Designing a minibinder against a DUF5615 protein

The target is a DUF5615 domain-containing protein from Nitrososphaerota.

Target sequence: MKILVDEMYEGYDDKLKEKGFANVESVKKLINSGMKLTSDFSVLNYARDNNMILVTADVENIKGCIENNMPCVAVSKTIVLETIVQELEKLKNDC

Starting binder: GRVVLIADNVEDFKKFVSLIAEAAEKAGIKEIEVKLVKSDSKSIRWEITFSDGRRFSLVFLDPKYEVKLWIENGKLRYKIENN

Predicted structure:
């Protein structure tokens, strides 16, 4: 499984790797490396094009995932890492 | 089922329900099903299924509130009460 953590979850890519998720990318790190992920829907399109599960608290990205049936874990901004891990494990096992 | 919406407060719960309802209306969804999957002292989990096959998990994590979610006249409805 591939995971993309949105800008508001900067640093969670490293934390998820510590929890055993080998394929995690960070929107913030991708932007800092020169990728153009700052326009409307660019994050959604990147996740879709690379077959990633998006972890996000951004309302517009959540709306896009719902409307386009795109795999995601959509969270309140105060959700702790353990909850994100538990939901990602459930998605992994639902295959 | 690969869309998981997790709200740790009432405001975000209402927002997620509204987004799901809006998506149903935009797609002309005829039927919505709501199934209570799990309810305990820490969390409440529902599975919401559209007639076009889309499925959403909605999770509520605020123990200060009791929340109910159901279908009434083809539409999502909810009730929120303090514990």
């Amino acid at each position: 499984m591939k995971i993309l953590v949105d800008e508001m979850y900067e640093g969670y890519d490293d934390k998820l790797k510590e929890k055993g998720f080998a394929n995690v990318e960070s929107v913030k790190k991708l932007i800092n490396s020169g990728m153009k992920l700052t326009s409307d829907f660019s994050v959604l399109n990147y996740a879709r094009d690379n077959n990633m599960i998006l972890v996000t608290a951004d309302v517009e990205n959540i709306k896009g995932c719902i409307e386009n049936n795109m795999p995601c874990v959509a969270v309140s901004k105060t959700i702790v890492l353990e909850t994100i891990v538990q939901e990602l494990e459930k998605l992994k096992n639902d295959c | 089922g690969r869309v998981v919406l997790i709200a740790d407060n009432v405001e975000d719960f209402k927002k997620f329900v509204s987004l799901i309802a809006e998506a149903a209306e935009k797609a002309g969804i005829k039927e919505i099903e709501v199934k209570l999957v799990k309810s305990d002292s820490k969390s409440i989990r529902w599975e919401i299924t559209f007639s076009d096959g889309r499925r959403f998990s909605l999770v509520f994590l605020d123990p200060k509130y009791e929340v109910k979610l159901w279908i009434e006249n083809g539409k999502l409805r909810y009730k929120i009460e303090n514990n």

All structures and outcomes here come from computational predictions, not measurements.

1. Binder helix residue Ala23 only grazes target Ile66 and Glu67. Is Ala23 to Met predicted to improve on the starting design, our first baseline? Result: No, a step backward. Met packs against both, but binder Leu5 loses target Ile66, suggesting that the added bulk displaces a neighbor.

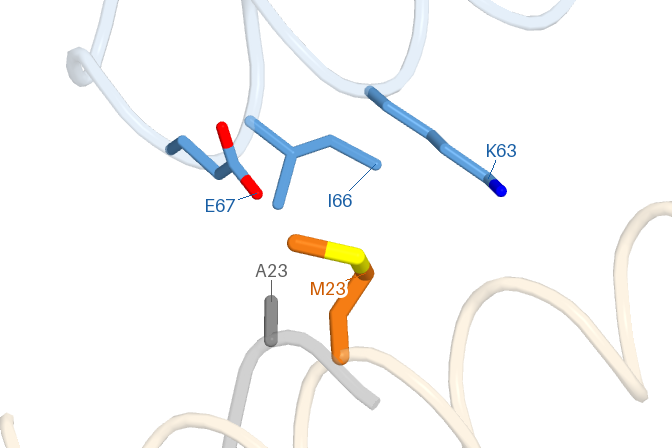
Ala23 to Met by target Lys63, Ile66 and Glu67, with the old side chain gray, the new orange and the target's residues blue. Throughout, dashed lines are the polar contacts of just the one model drawn; some don't hold up in repeat predictions, and the text doesn't count them.

2. Binder Val4 touches target Glu87 and Leu91, Leu5 and Leu19 share target Ile66, and Asp8 hydrogen-bonds to target Ser76 and Thr78. Would you expect Val4 to Lys, Leu5 to Phe, Asp8 to Phe and Leu19 to Ile to loosen the hold? Result: Yes, the predicted hold loosens. Phe5 finds target Ile62 and Ala74, but all those earlier contacts disappear. No single mutation can be blamed.

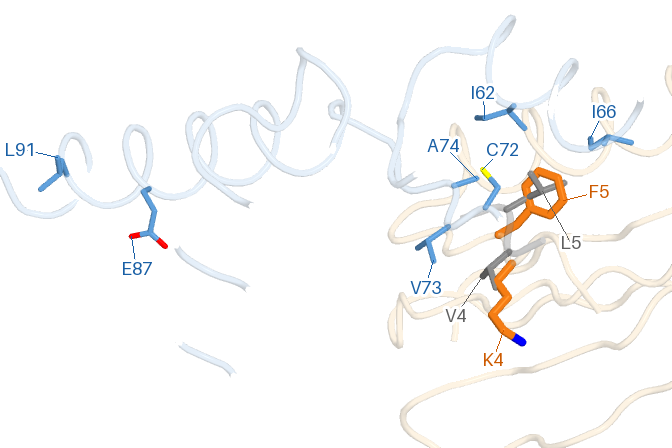
Val4 to Lys and Leu5 to Phe, with target Ile62, Ile66, Ala74, Glu87 and Leu91.

3. Binder Arg2 lies against target Pro71 and Leu91. Would Arg2 to Gln raise or lower predicted binding? Result: Neither, most likely. Gln loses Leu91 but keeps Pro71 and the backbone bond to target Cys72, which may matter more.

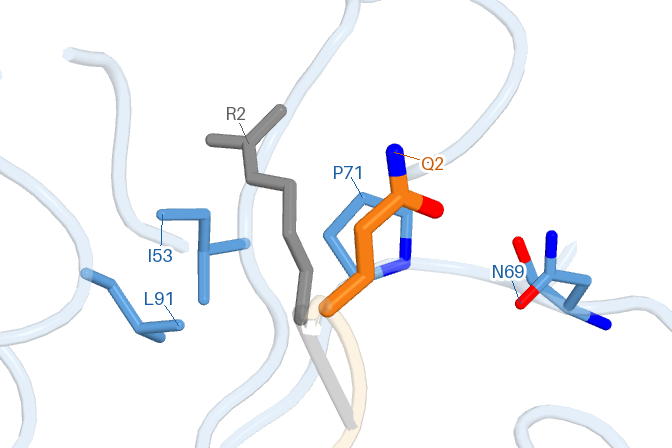
Arg2 to Gln, with target Pro71 and Leu91.

4. Leu5, on the binder's first strand, rests on target Ile66. Is Leu5 to Tyr likely to gain or lose affinity? Result: A loss is predicted. Tyr trades Ile66 for target Ile62 and Ala74, and its hydroxyl may suit this greasy patch poorly.

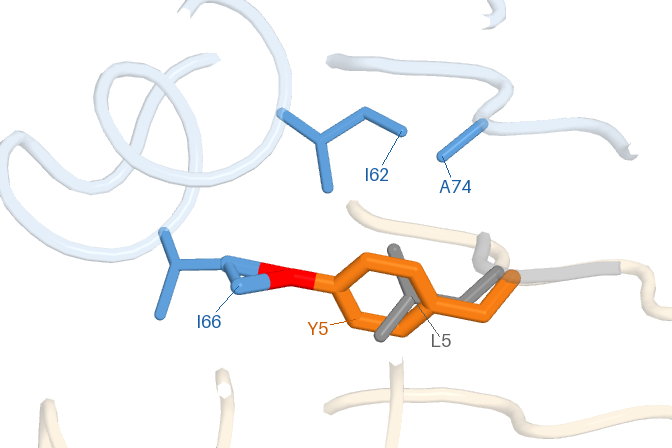
Leu5 to Tyr, with target Ile62, Ile66 and Ala74.

5. Binder loop residue Asn9 just brushes target Ser76. Is Asn9 to Leu predicted to beat the baseline? Result: No, they are roughly equal. Leu merely skims target Thr78, so this position probably contributes little.

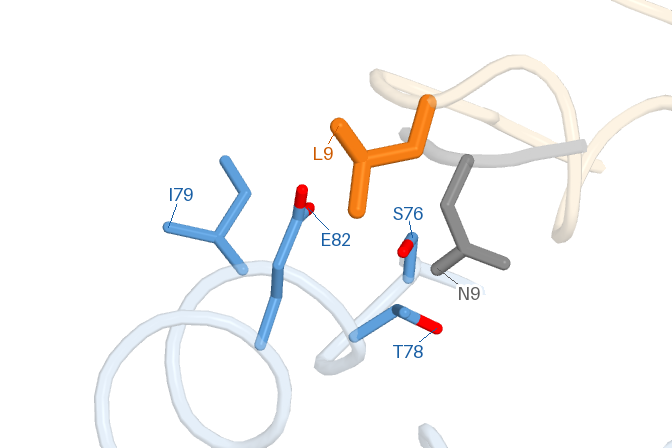
Asn9 to Leu, with target Ser76 and Thr78.

6. In the same loop, Asp8 hydrogen-bonds to target Ser76 and Thr78. Would you expect Asp8 to Ser to weaken the grip? Result: No, the modelled grip is about the same. Ser bonds to both partners, suggesting that a negative charge is dispensable here.

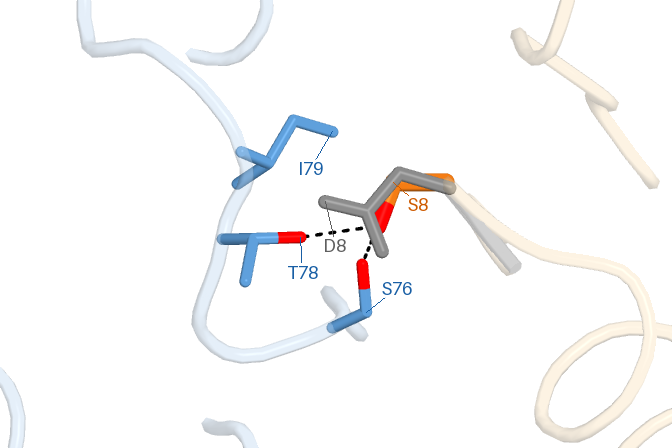
Asp8 to Ser, with target Ser76, Thr78 and Ile79.

7. Binder Arg2 and Val4 touch target Leu91, Leu5 touches target Ile66, and binder Glu66 has no lasting target contact. Would Arg2 to Lys, Val4 to Thr, Leu5 to Phe and Glu66 to Lys raise or lower predicted binding? Result: Raise it, and this becomes the baseline. Phe5 spans target Ile62, Ile66 and Ala74, while binder Gly1 gains a backbone bond to target Asn69. Broader packing and longer strand pairing may help, though no mutation earns the credit alone.

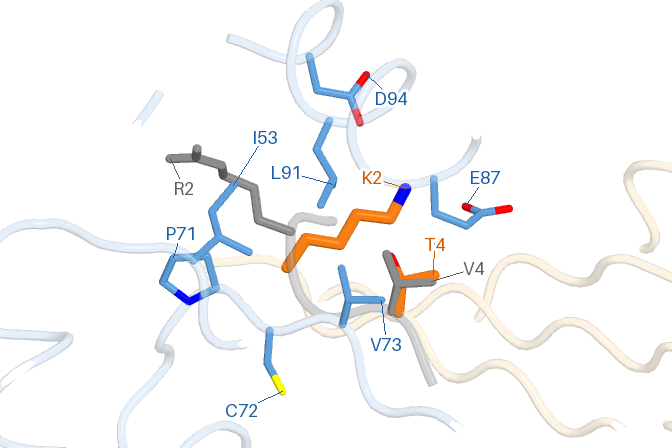
Val4 to Thr and Arg2 to Lys, with target Pro71, Cys72, Glu87 and Leu91.

8. Binder helix residue Asp12 hydrogen-bonds to target Ser76. Should Asp12 to Tyr gain or lose affinity? Result: It is expected to lose affinity. Tyr still leans on Ser76, but the hydrogen bond is gone, a plausible cause.

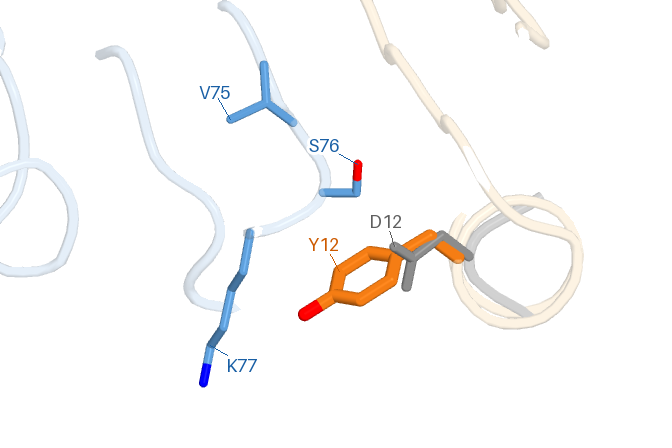
Asp12 to Tyr, with target Val75, Ser76 and Lys77.

9. Binder Lys2 pairs with target Cys72, Phe5 covers target Ile66, Ile6 sits against target Val75, and Lys26 forms a salt bridge with target Glu67. Are Lys2 to Tyr, Phe5 to Tyr, Ile6 to Phe and Lys26 to Arg a predicted improvement? Result: No, a large step backward. Tyr5 again misses Ile66, and Arg26 puts positive charge near target Lys63. Either could contribute.

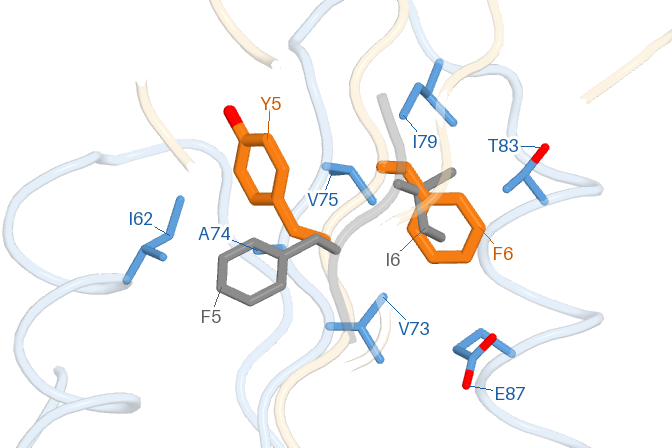
Ile6 to Phe and Phe5 to Tyr, with target Ile62, Ala74, Val75 and Ile79.

10. Binder Asp8 and Asp12 hydrogen-bond to target Ser76, Ala23 grazes target Ile66, and Arg54 bonds to that isoleucine's backbone. Would Asp8 to Ala, Asp12 to Glu, Ala23 to Met and Arg54 to Ala loosen the hold? Result: Yes, the predicted hold loosens sharply. Met23 adds packing, but all those hydrogen bonds vanish, which probably costs more.

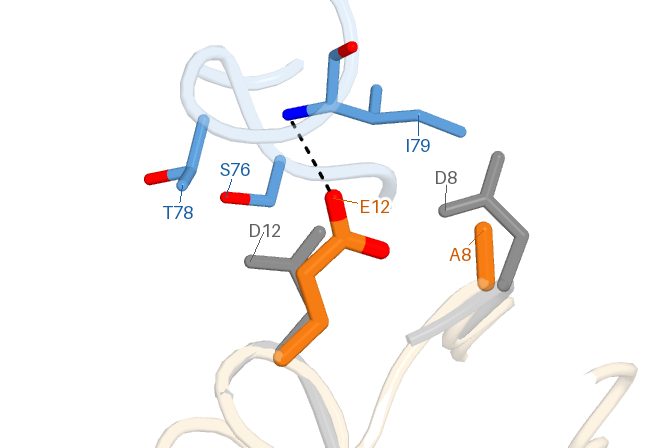
Asp8 to Ala and Asp12 to Glu by target Ser76, Thr78 and Ile79, with the old binder overlaid on the new pose.

11. Binder Phe16 and Leu19 contact target Val75 and Lys63 respectively, while Ala7 brushes target Ser76 and Leu61 skims target Ile79 and Thr83. Would Ala7 to Lys, Phe16 to Leu, Leu19 to Val and Leu61 to Ile raise or lower predicted binding? Result: Lower it, by a lot. Leu16 has no stable target contact and Lys7 makes only glancing ones. Lost helix packing is one possible cause among several.

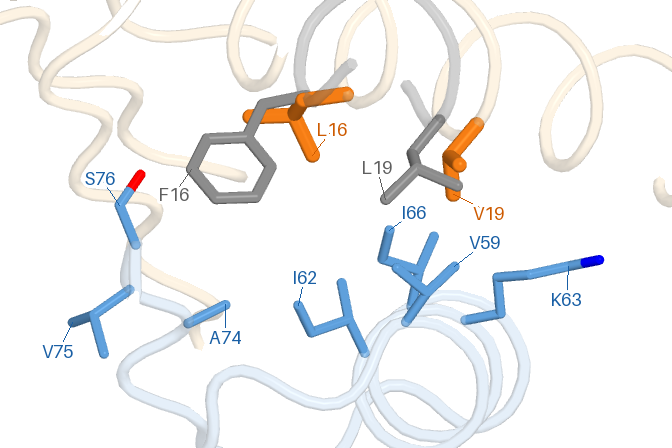
Leu19 to Val and Phe16 to Leu, with target Ile62, Lys63 and Val75.

12. Binder strand residue Val3 nestles against target Cys65, Ile66 and Cys72. Is Val3 to Thr likely to gain or lose affinity? Result: A loss is predicted. Thr keeps only Cys72. It is about the size of Val, so polarity is the likely problem.

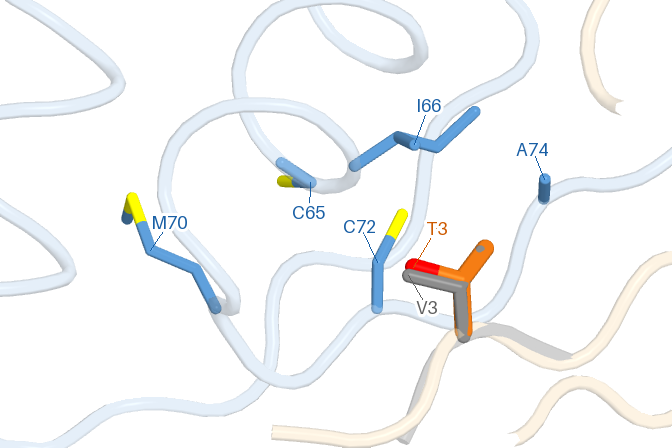
Val3 to Thr, with target Cys65, Ile66 and Cys72.

13. With binder Val3 back on that nonpolar patch, is Val3 to Arg predicted to improve on the baseline? Result: No, it is far worse. Arg hydrogen-bonds to target Asn69 and Met70, but loses target Cys65, and binder Gly1 lets go of Asn69. The long, charged side chain may disturb the end of the strand.

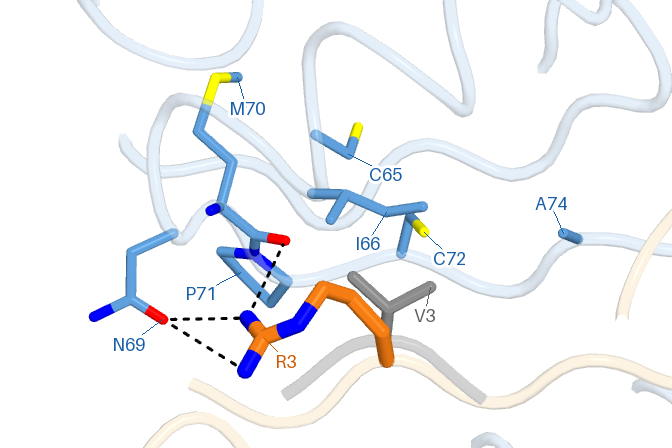
Val3 to Arg, with target Cys65, Asn69, Met70 and Cys72.

14. Binder Ala23 scarcely reaches target Ile66. Would you expect Ala23 to Ile to loosen the hold? Result: Yes, the modelled hold is much looser. Ile contacts target Lys63, Ile66 and Glu67, so lost contacts do not explain it. Like Met, it may keep the helix from settling.

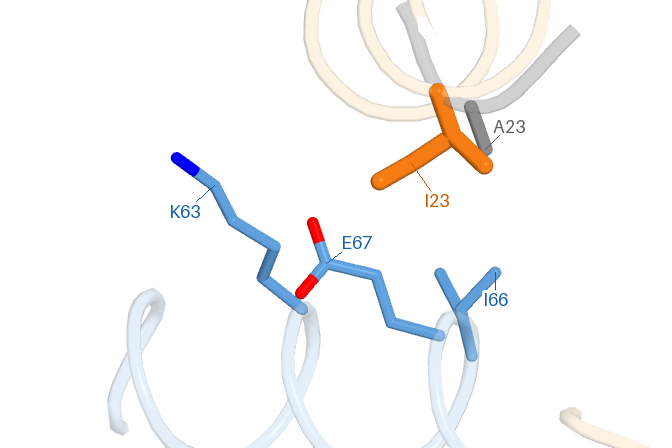
Ala23 to Ile, with target Lys63, Ile66 and Glu67.

15. Binder helix residue Phe16 rests on target Val75. Would Phe16 to Trp raise or lower predicted binding? Result: Lower it, most likely. Trp keeps Val75 and adds target Ile62. The contacts offer no explanation, though the larger ring may fit awkwardly.

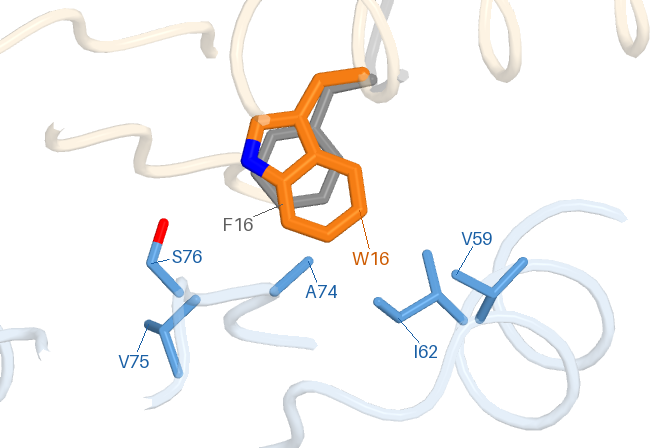
Phe16 to Trp, with target Ile62 and Val75.

16. On the same helix, Lys15 lies against target Val59. Is Lys15 to Glu likely to gain or lose affinity? Result: A gain is predicted, and Glu15 joins the baseline. It hardly meets Val59, while binder Asp8 gains a bond to the backbone of target Ile79. Negative charge may suit a target helix carrying Lys63, but no new salt bridge appears.

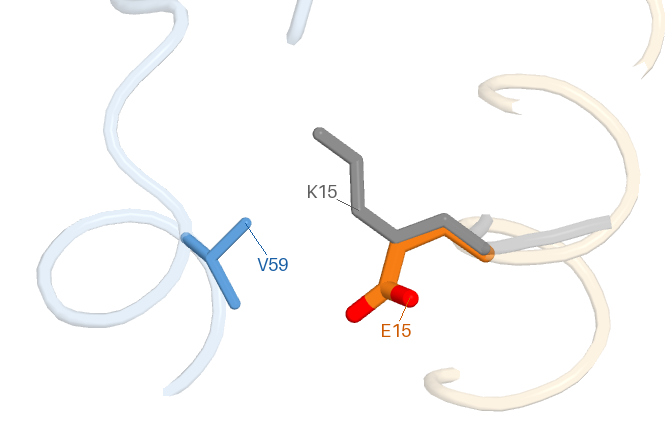
Lys15 to Glu, with target Val59.

17. Binder Phe16 still sits on target Val75. Is Phe16 to Gln a predicted improvement? Result: No, a big step backward. Gln only brushes target Ala74 and Ser76, and binder Asp8 loses hydrogen bonds to target Ser76 and Ile79. The phenyl ring may help brace that binder loop.

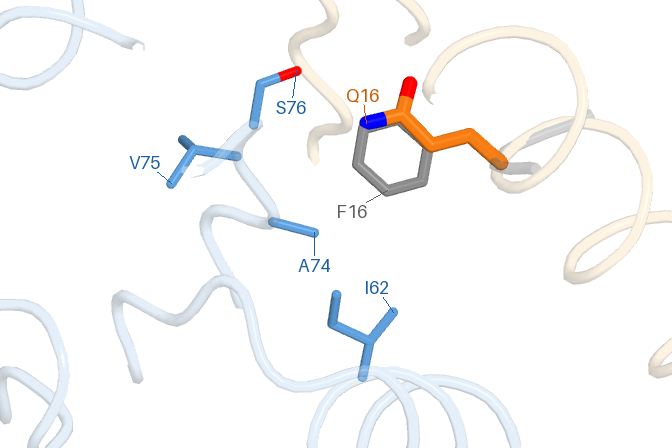
Phe16 to Gln, with target Ala74, Val75 and Ser76.

18. Binder Thr4 touches target Glu87, Asp8 bonds to the target's Ser76 loop, and Glu22 and Ala23 graze target Lys63 and Ile66 respectively. Would Thr4 to Asp, Asp8 to Gln, Glu22 to Asp and Ala23 to Met weaken the grip? Result: Yes, the predicted grip is far weaker. The binder cannot be placed reliably, so its contacts are unknown. Repulsion between Asp4 and Glu87, or the bulk of Met23, might contribute.

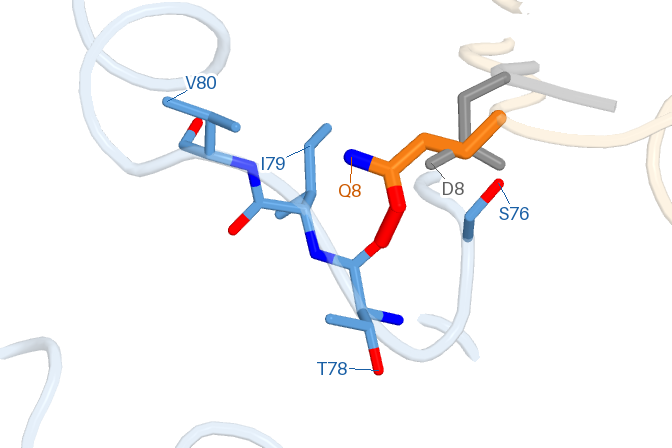
Asp8 to Gln, with target Ser76, Thr78, Ile79 and Val80.

19. Binder strand residue Ile6 sits among target Val75, Ile79, Thr83 and Glu87. Would Ile6 to Leu raise or lower predicted binding? Result: Raise it greatly, and the mutation is kept. Leu exchanges Ile79 for target Val73 and preserves the backbone pairing. Branching farther from the backbone probably fits this pocket better.

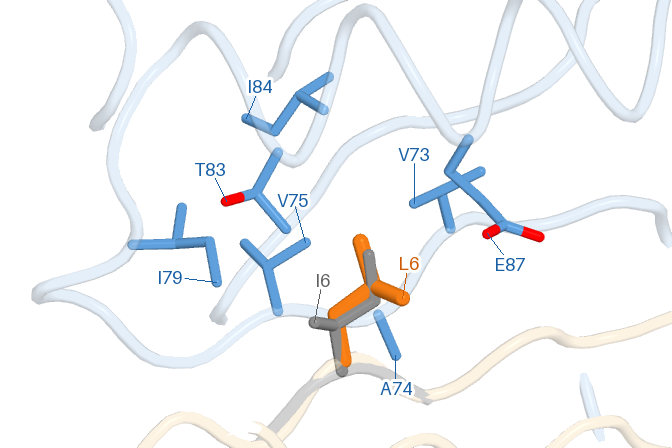
Ile6 to Leu, with target Val73, Val75, Ile79, Thr83 and Glu87.

Design 19 is the best overall, with a confidently modelled interface and far better predicted binding than the start. It carries Arg2 to Lys, Val4 to Thr, Leu5 to Phe, Ile6 to Leu, Lys15 to Glu and Glu66 to Lys.

Final binder: GKVTFLADNVEDFKEFVSLIAEAAEKAGIKEIEVKLVKSDSKSIRWEITFSDGRRFSLVFLDPKYKVKLWIENGKLRYKIENN

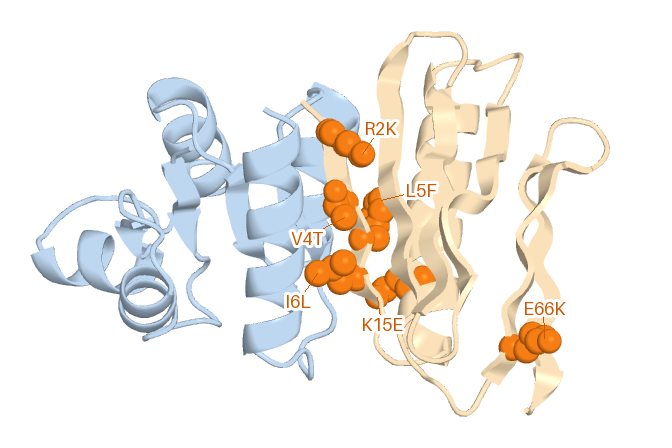
The final complex, with the target pale blue, the binder pale orange and the mutated side chains as orange spheres.

The predictions favor a binder whose first six residues pair, backbone to backbone, with target Asn69, Cys72, Ala74 and Ser76. That stretch does best with well-fitted nonpolar side chains: Val3 on target Cys65, Ile66 and Cys72, and Leu6 on target Val73 and Val75. Binder Phe5 covers target Ile62 and Ile66, though it is never tested alone.

Beyond the strand, they favor small hydrogen-bonding residues facing target Ser76: Asp or Ser at binder position 8 and Asp at 12. The binder helix fares best with Glu15, Phe16 and a small Ala23. Salt bridges from binder Lys26 and Arg45 to target Glu67 and Glu87 flank the site.

The predictions disfavor polar residues at binder position 3, Tyr at 5 or 12, Trp or Gln at 16, and bulk at 23, even where the replacement touches more of the target.